# Nanobody variants against the helical face of a macro domain

The nanobody in this series covered a mostly helical surface of a macro domain-containing protein. Along the main helix, acidic side chains alternated with alanine, proline and tyrosine. A second helical segment lay on one side, and a loop and part of a strand lay on the other. All the structures and binding outcomes described here were computed, and none was measured.

Target sequence: MIFVFGSNLAGRHGKGAALHARQTYGAKYGVGVGPTGRAYAIPTKDEQIRTLPLECIAPYVTDFLAYARDNPHLEFAVTRIGCGLAGYMDVQIAPMFKAAPENCHLPDGWRSTHR

Starting nanobody (VHH): EVQLVESGGGLVQPGGSLRLSCAASGFTHSDYFMYWVRQAPGKGLEWVSEISPLSNYIKYPQSVRGRFTISRDNAKNTLYLQMNSLRPEDTAVYYCAKAVFVFVSGDWVRPIEVRGQGTLVTVSS

Predicted complex (target, then binder):
């Protein structure tokens, strides 16, 4: 299970889901984007820990979904990225995951409708 | 403040190759989808390729698939287009563009902003 968490671009991993990723999933200090240990970092804050605009987060989510599609043998536990310290609401972030493949385990309510 | 400067165009024979470059400034290049688009004489803009921040998502239209390769160097804020097996119909002004994700009616969409002067590619038969 790959832990998918909201990060800052500097990879400081000092609080919240990022700290958990470092302590439990081997995420590397200094790696703020992409796969790291048994985790995947989606930036929601810049190098100065300031919240990224949604227009900057969405492209990184697209990269993650492409990575998940290319690795169907892996399972991804997706957290509510951007909805904690970065301050966004679920309704702003969840639509970015609309095309998530089935190996992405999304937060409750983020998948639109049943199959 | 956003500036995109294309280079590397020129005159080439059919079957030849060119490598285009795009130098970006005024924005954090590594955070954005980037595009190559082209405009043939008397025609509208045609997208040619797109690439995500980490290069995990790359797409091409059928007209160039297998011949063109987009890449990026985020440390240098530079976008590239390798064009192989060039054909006369590839003759156009080529532009790089930054995509802006906007939320419209429940979906994220990627309108394209073209800001540079472009670089002319002429494929002469």
């Amino acid at each position: 299970m790959i832990f998918v968490f909201g990060s800052n671009l500097a990879g400081r991993h000092g609080k919240g889901a990022a700290l958990h990723a470092r302590q439990t999933y081997g995420a590397k200090y200094g790696v703020g984007v992409g796969p790291t240990g048994r985790a995947y970092a989606i930036p929601t804050k810049d190098e100065q820990i300031r919240t990224l605009p949604l227009e900057c987060i969405a492209p990184y989510v697209t990269d993650f979904l492409a990575y998940a599609r290319d690795n169907p043998h892996l399972e991804f536990a997706v957290t509510r990225i951007g909805c904690g310290l970065a301050g966004y609401m679920d309704v702003q972030i969840a639509p970015m995951f609309k095309a998530a493949p089935e190996n992405c385990h999304l937060p409750d309510g983020w998948r639109s409708t049943h199959r | 403040e956003v500036q995109l400067v294309e280079s590397g165009g020129g005159l080439v024979q059919p079957g030849g190759s060119l490598r285009l470059s795009c130098a970006a400034s005024g924005f954090t290049h590594s955070d954005y989808f980037m595009y190559w688009v082209r405009q043939a004489p008397g025609k509208g803009l045609e997208w040619v390729s797109e690439i995500s921040p980490l290069s995990n998502y790359i797409k091409y239209p059928q007209s160039v698939r297998g011949r063109f390769t987009i890449s990026r160097d985020n440390a240098k804020n530079t976008l590239y287009l390798q064009m192989n097996s060039l054909r006369p119909e590839d003759t156009a002004v080529y532009y790089c563009a930054k995509a802006v994700f906007v939320f419209v009616s429940g979906d994220w969409v990627r309108p394209i902003e073209v800001r540079g002067q472009g670089t002319l590619v002429t494929v002469s038969s």

Residues are numbered sequentially along each chain, without an antibody numbering scheme. Each design added one mutation to the running best, initially the starting nanobody, and was compared with it.

## CDR3 near the target's Pro95

With F103R, in CDR3, the nanobody was expected to be a much weaker binder. Its Phe103 had rested against the target's Pro95, a common pairing in which an aromatic face covers the proline ring. The arginine variant could not be placed on the target with confidence, so its contacts were unknown. A flexible, charged side chain was plausibly a poor substitute on this nonpolar spot, and Phe103 was kept.

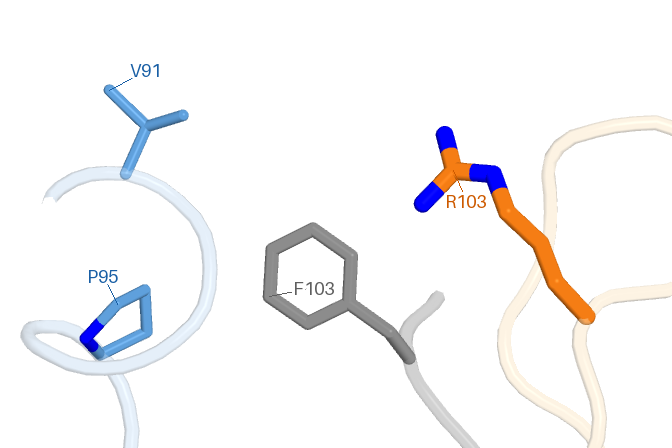
F103R is overlaid on the earlier design's pose, with the old side chain in gray, the new one in orange and the target's Val91 and Pro95 in blue. Only one of the repeated predictions is pictured each time, with dashes for its possible hydrogen bonds; the description keeps to bonds found in a majority of the models.

## CDR2 where helix, loop and strand meet

The calculation favored N56F, in CDR2. The binder's Asn56 had engaged only the target's Asp63, through packing and hydrogen bonds. Phe56 gave up the bond to the backbone of Asp63 but kept the packing and the bond made by its own backbone, and it also reached the target's Pro35, Tyr40 and Tyr67. Elsewhere, the binder's Trp108 traded contact with the target's Pro95 for Glu55.

The likely benefit was that a large ring could fill a hydrophobic corner that asparagine had left open. This design became the running best.

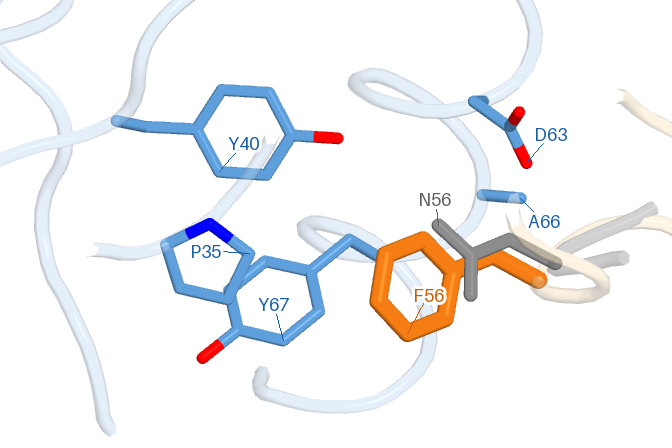
N56F is shown with the target's Pro35, Tyr40, Asp63, Ala66 and Tyr67.

## Along CDR3

Predicted affinity increased greatly with E113D, near the end of CDR3. Neither Glu113 nor Asp113 made lasting contact with the target, so the contacts did not explain the result. Aspartate carries the same charge on a shorter side chain and might have influenced how the loop sat, but that is conjecture. Asp113 joined Phe56 in the running best.

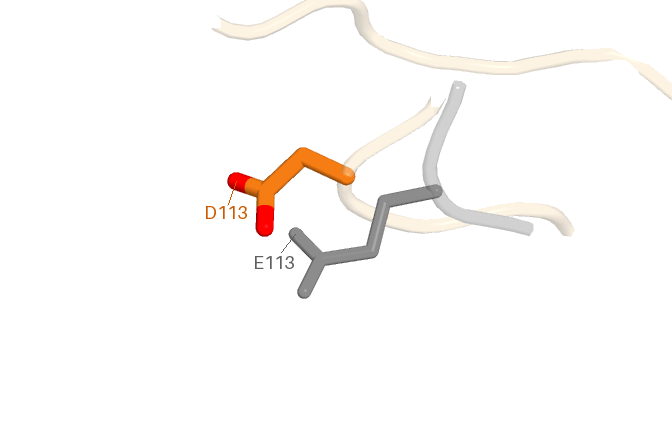
E113D is shown with no target residue near enough to be drawn.

F101W made the nanobody far less likely to bind, by the model. Phe101, in CDR3, had lain across Glu55, Ala58 and Pro59 on the target's main helix. Tryptophan retained those partners and added Thr62, so no lost contact accounted for the drop. Perhaps the larger ring system fitted less comfortably against the helix, since touching more residues need not mean packing better. The running best kept Phe101.

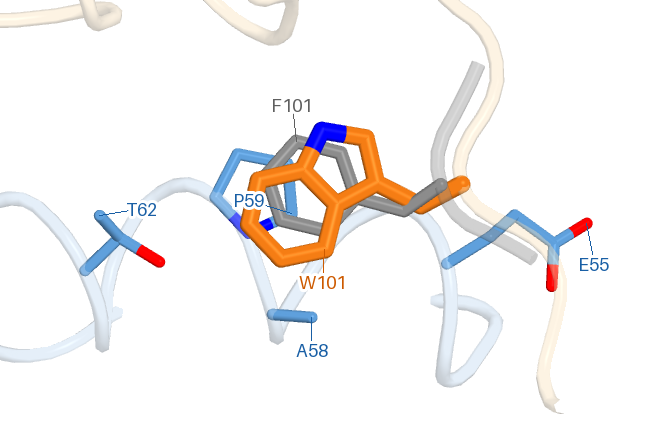
F101W appears beside the target's Glu55, Ala58, Pro59 and Thr62.

## CDR2 around the target's Asp63

F56I was strongly disfavored by the calculation. Isoleucine preserved the backbone hydrogen bond to the target's Asp63 and leaned on Ala66 and Tyr67, but the phenylalanine's packing against Pro35, Tyr40 and Asp63 was gone. Hydrophobicity alone was apparently insufficient, as the shorter, branched side chain stayed on the helix without reaching the neighboring loop and strand. Phe56 remained.

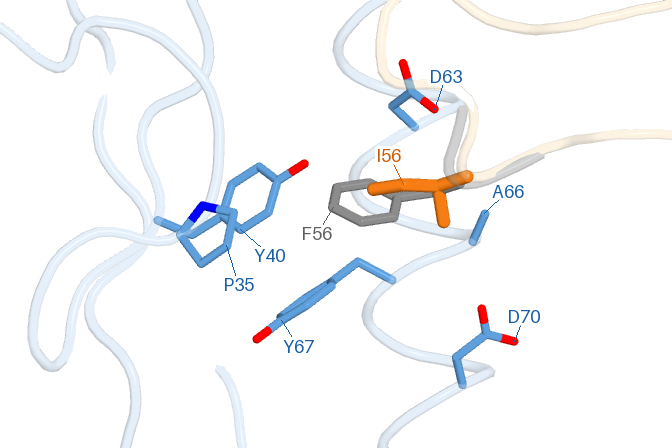
F56I is drawn among the target's Pro35, Tyr40, Asp63, Ala66, Tyr67 and Asp70.

P53L left predicted affinity about where it was. Like the binder's Pro53, leucine sat against the target's Pro59 and Tyr60. It also formed a backbone hydrogen bond to Asp63, consistent with gaining the amide hydrogen that proline lacks. In addition, the binder's Phe56 reached the target's Ala66, and its Phe101 reached Thr62. Losing proline's rigidity may have offset these additions, and the mutation was not carried forward.

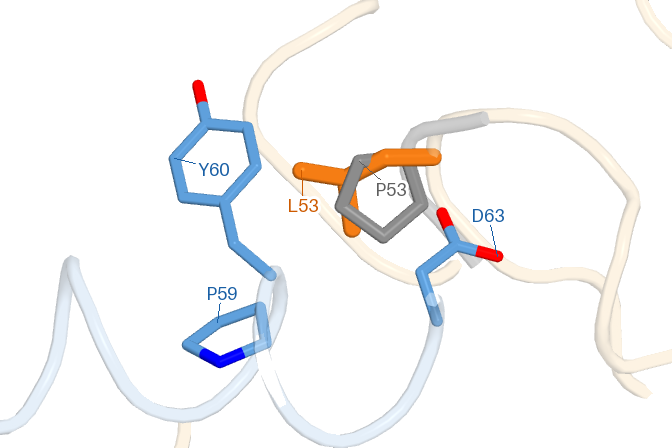
P53L is shown next to the target's Pro59, Tyr60 and Asp63.

At the next CDR2 position, L54F brought a large decrease in predicted affinity. The binder's Leu54 had nestled against the target's Val33 and Asp63 while its backbone hydrogen-bonded to Asp63. Phenylalanine held on to Val33 and the hydrogen bond, but its packing moved from Asp63 to Tyr60. A rigid, flat ring may have suited this space less well than leucine's compact fork. Leu54 was retained.

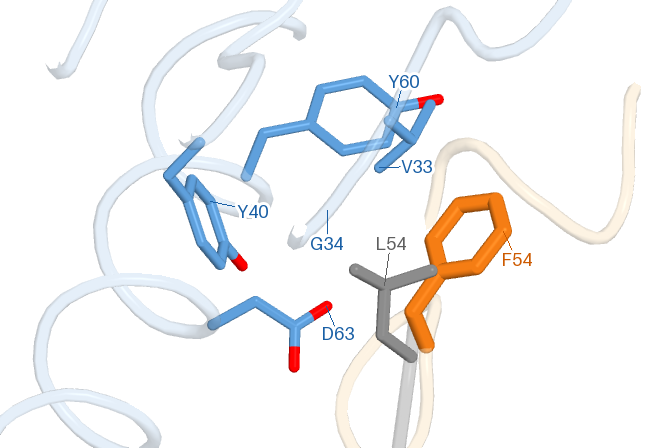
L54F is pictured with the target's Val33, Gly34, Tyr40, Tyr60 and Asp63.

The Y57N design was expected to be a far weaker binder. In the running best, Tyr57 of CDR2 covered the target's Thr62 and Ala66, which lie a helical turn apart. Asparagine only grazed those residues and Asp63. Small side chains on a helix leave a shallow surface that an aromatic ring can cover, and the short amide probably could not do that job. Tyr57 stayed.

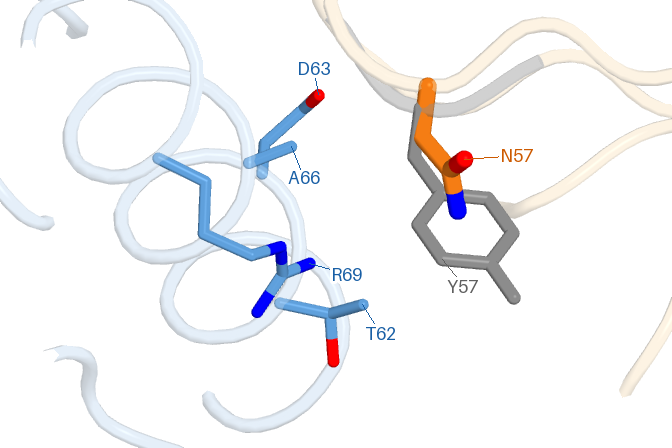
Y57N is seen alongside the target's Thr62, Asp63, Ala66 and Arg69.

## CDR3 between the helices and beside Lys98

By the model, W108L was much less likely to bind. The binder's Trp108 had bridged the target's helical segments, touching Leu54, Glu55 and Ala58 on one and Met96 on the other. Leucine reached only Ala58 and Met96, which suggested that the breadth of the indole mattered as well as its nonpolar character. The mutation was dropped.

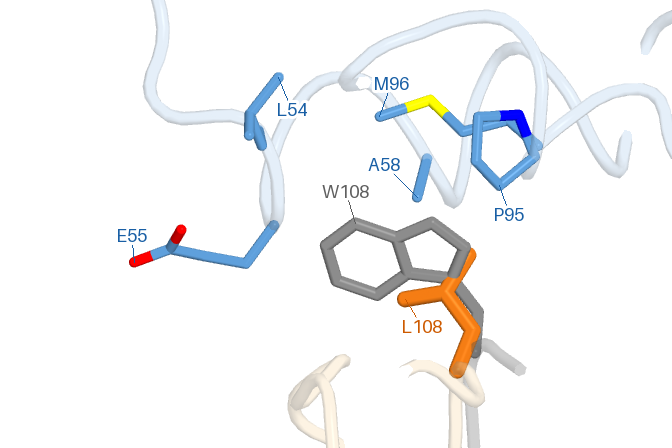
W108L is shown with the target's Leu54, Glu55, Ala58, Pro95 and Met96.

The charge reversal D107K was neither favored nor disfavored to any clear degree by the calculation. The binder's Asp107 had formed a salt bridge with the target's Lys98, whereas Lys107 found no stable partner. The bridge therefore seemed to contribute little, as is often true of surface ion pairs that compete with water. With no predicted gain, the running best kept Asp107.

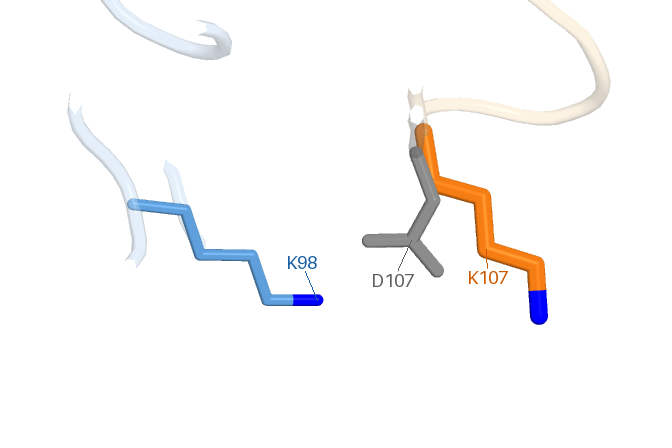
D107K is drawn with the target's Lys98.

Predicted affinity decreased with W108I. Isoleucine kept only the target's Met96, losing the tryptophan's contacts with Leu54, Glu55 and Ala58. Meanwhile the binder's Phe103 left the target's Pro95 for Leu54 and Met96. That shift may have partly filled the vacated space, which could explain why the penalty was milder than with leucine. Neither aliphatic residue matched Trp108, and it stayed in place.

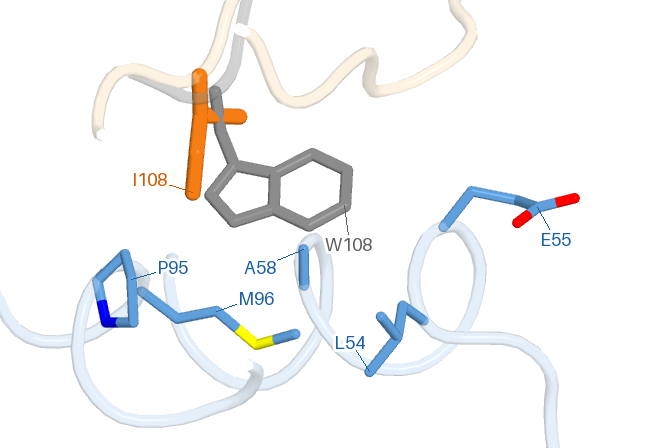
W108I appears among the target's Leu54, Glu55, Ala58, Pro95 and Met96.

## CDR2 near the target's Ala66 and Tyr67

The calculation heavily disfavored F56R. Arginine maintained the backbone hydrogen bond to the target's Asp63 and lay against Asp63 and Tyr67, but it missed Pro35 and Tyr40 and formed no salt bridge. The binder's Tyr57 also lost the target's Ala66, and its Trp108 exchanged Glu55 for Pro95.

Asparagine, isoleucine and arginine had all failed to engage the target's Pro35 and Tyr40, which pointed to those contacts as the likely advantage of phenylalanine. The running best was unchanged.

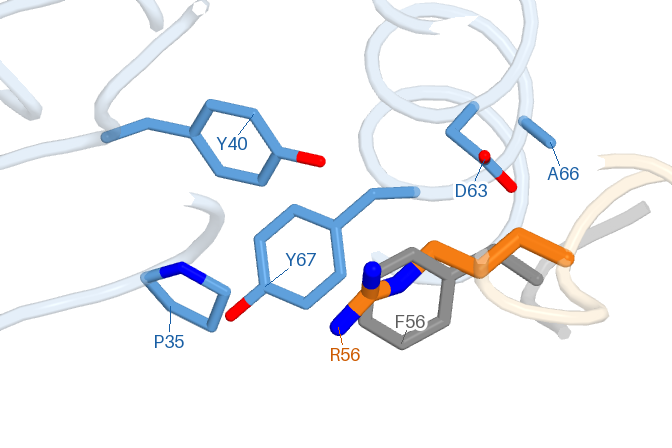
F56R is pictured beside the target's Pro35, Tyr40, Asp63, Ala66 and Tyr67.

With Y57D, predicted affinity decreased sharply. Aspartate still touched the target's Ala66 but no longer covered Thr62. Its negative charge may have been unwelcome on an already acidic helix. However, neutral asparagine had also fared badly, so loss of the broad ring was the simpler explanation for both designs. Tyr57 was again kept.

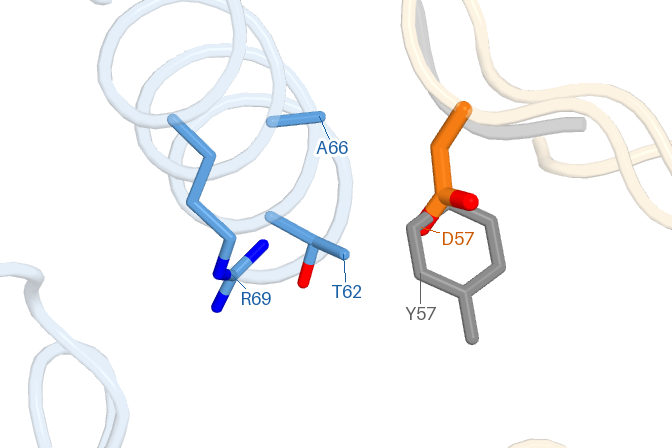
Y57D is shown against the target's Thr62, Ala66 and Arg69.

## CDR3 and CDR1 at the rim

G106V, in CDR3, gave a design expected to be a much weaker binder. The binder's Gly106 had only brushed the target's Pro95 and Lys98, and the valine variant yielded no reliable bound arrangement for comparison. Glycine permits backbone angles that are costly for a beta-branched residue, so valine may have distorted the loop carrying Phe103 and Trp108. Gly106 was retained.

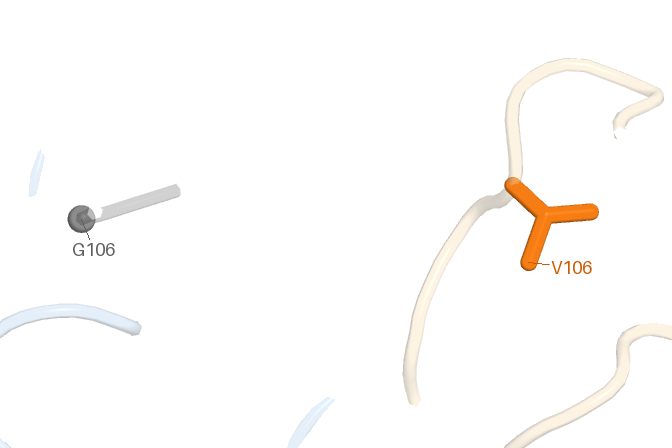
G106V is superimposed on the earlier design's pose, with no target residue close enough to appear.

H29F, in CDR1, made the nanobody more likely to bind, by the model. Neither histidine nor phenylalanine touched the target consistently, leaving no direct explanation at the interface. Many antibody heavy-chain domains have a phenylalanine here that tucks inward beneath CDR1, so better support for that loop was one possibility. Phe29 was carried into the running best.

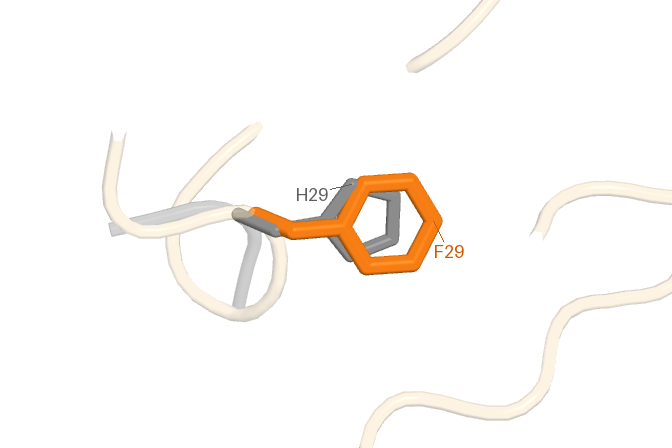
H29F is shown without target residues, as none lay close enough.

## CDR2 over the target's Thr62 and Asp63

S52T was disfavored by the calculation. The binder's Ser52 had hydrogen-bonded to the target's Asp63, and threonine kept that bond while adding packing against Thr62 and Asp63. The binder's Val100 also picked up the target's Glu55. However, its Phe56 lost the target's Tyr40, and its Trp108 lost Glu55 and Ala58. The extra methyl group may have nudged the nanobody enough to loosen these aromatic contacts, and Ser52 was kept.

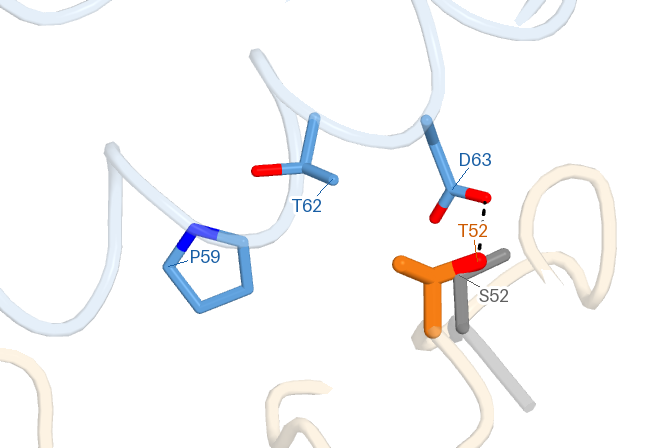
S52T is drawn with the target's Pro59, Thr62 and Asp63.

## The whole interface

The best design overall carried H29F, N56F and E113D. Its interface was modeled with confidence, and it was expected to be a much stronger binder than the starting nanobody.

Final sequence: EVQLVESGGGLVQPGGSLRLSCAASGFTFSDYFMYWVRQAPGKGLEWVSEISPLSFYIKYPQSVRGRFTISRDNAKNTLYLQMNSLRPEDTAVYYCAKAVFVFVSGDWVRPIDVRGQGTLVTVSS

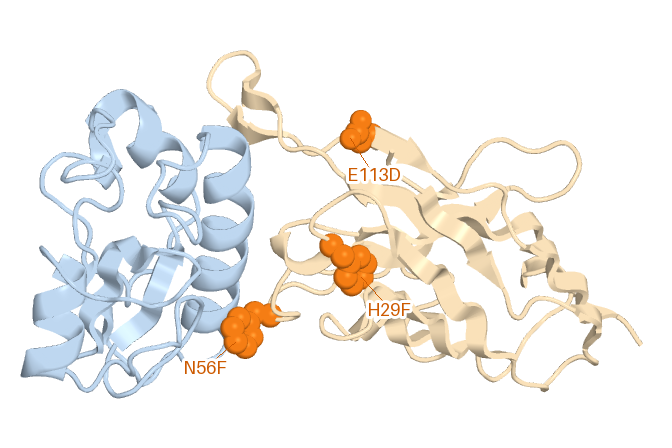
The final complex is shown with the target in pale blue, the binder in pale orange and the side chains changed by H29F, N56F and E113D as orange spheres.

The predictions favored a binder that laid well-fitted aromatic side chains along the target's main helix and into its flanks. In CDR2, that meant Phe56 reaching the target's Pro35, Tyr40 and Tyr67, and Tyr57 covering Thr62 and Ala66. The target's Asp63 served as the polar anchor, held by the binder's small Ser52 and the backbones of its Leu54 and Phe56. In CDR3, the preferred arrangement put Phe101 over the target's Glu55, Ala58 and Pro59, Phe103 on Pro95, and Trp108 between the helices. Away from direct contact, the calculation favored Phe29 and Asp113 in the binder, while Leu53 and Lys107 made little difference where they were tried.

The predictions argued against replacing the binder's interface rings with smaller, aliphatic or charged side chains, and against putting valine in place of Gly106. They also disfavored extra bulk at binder positions 52, 54 and 101, even when the larger residue touched more of the target.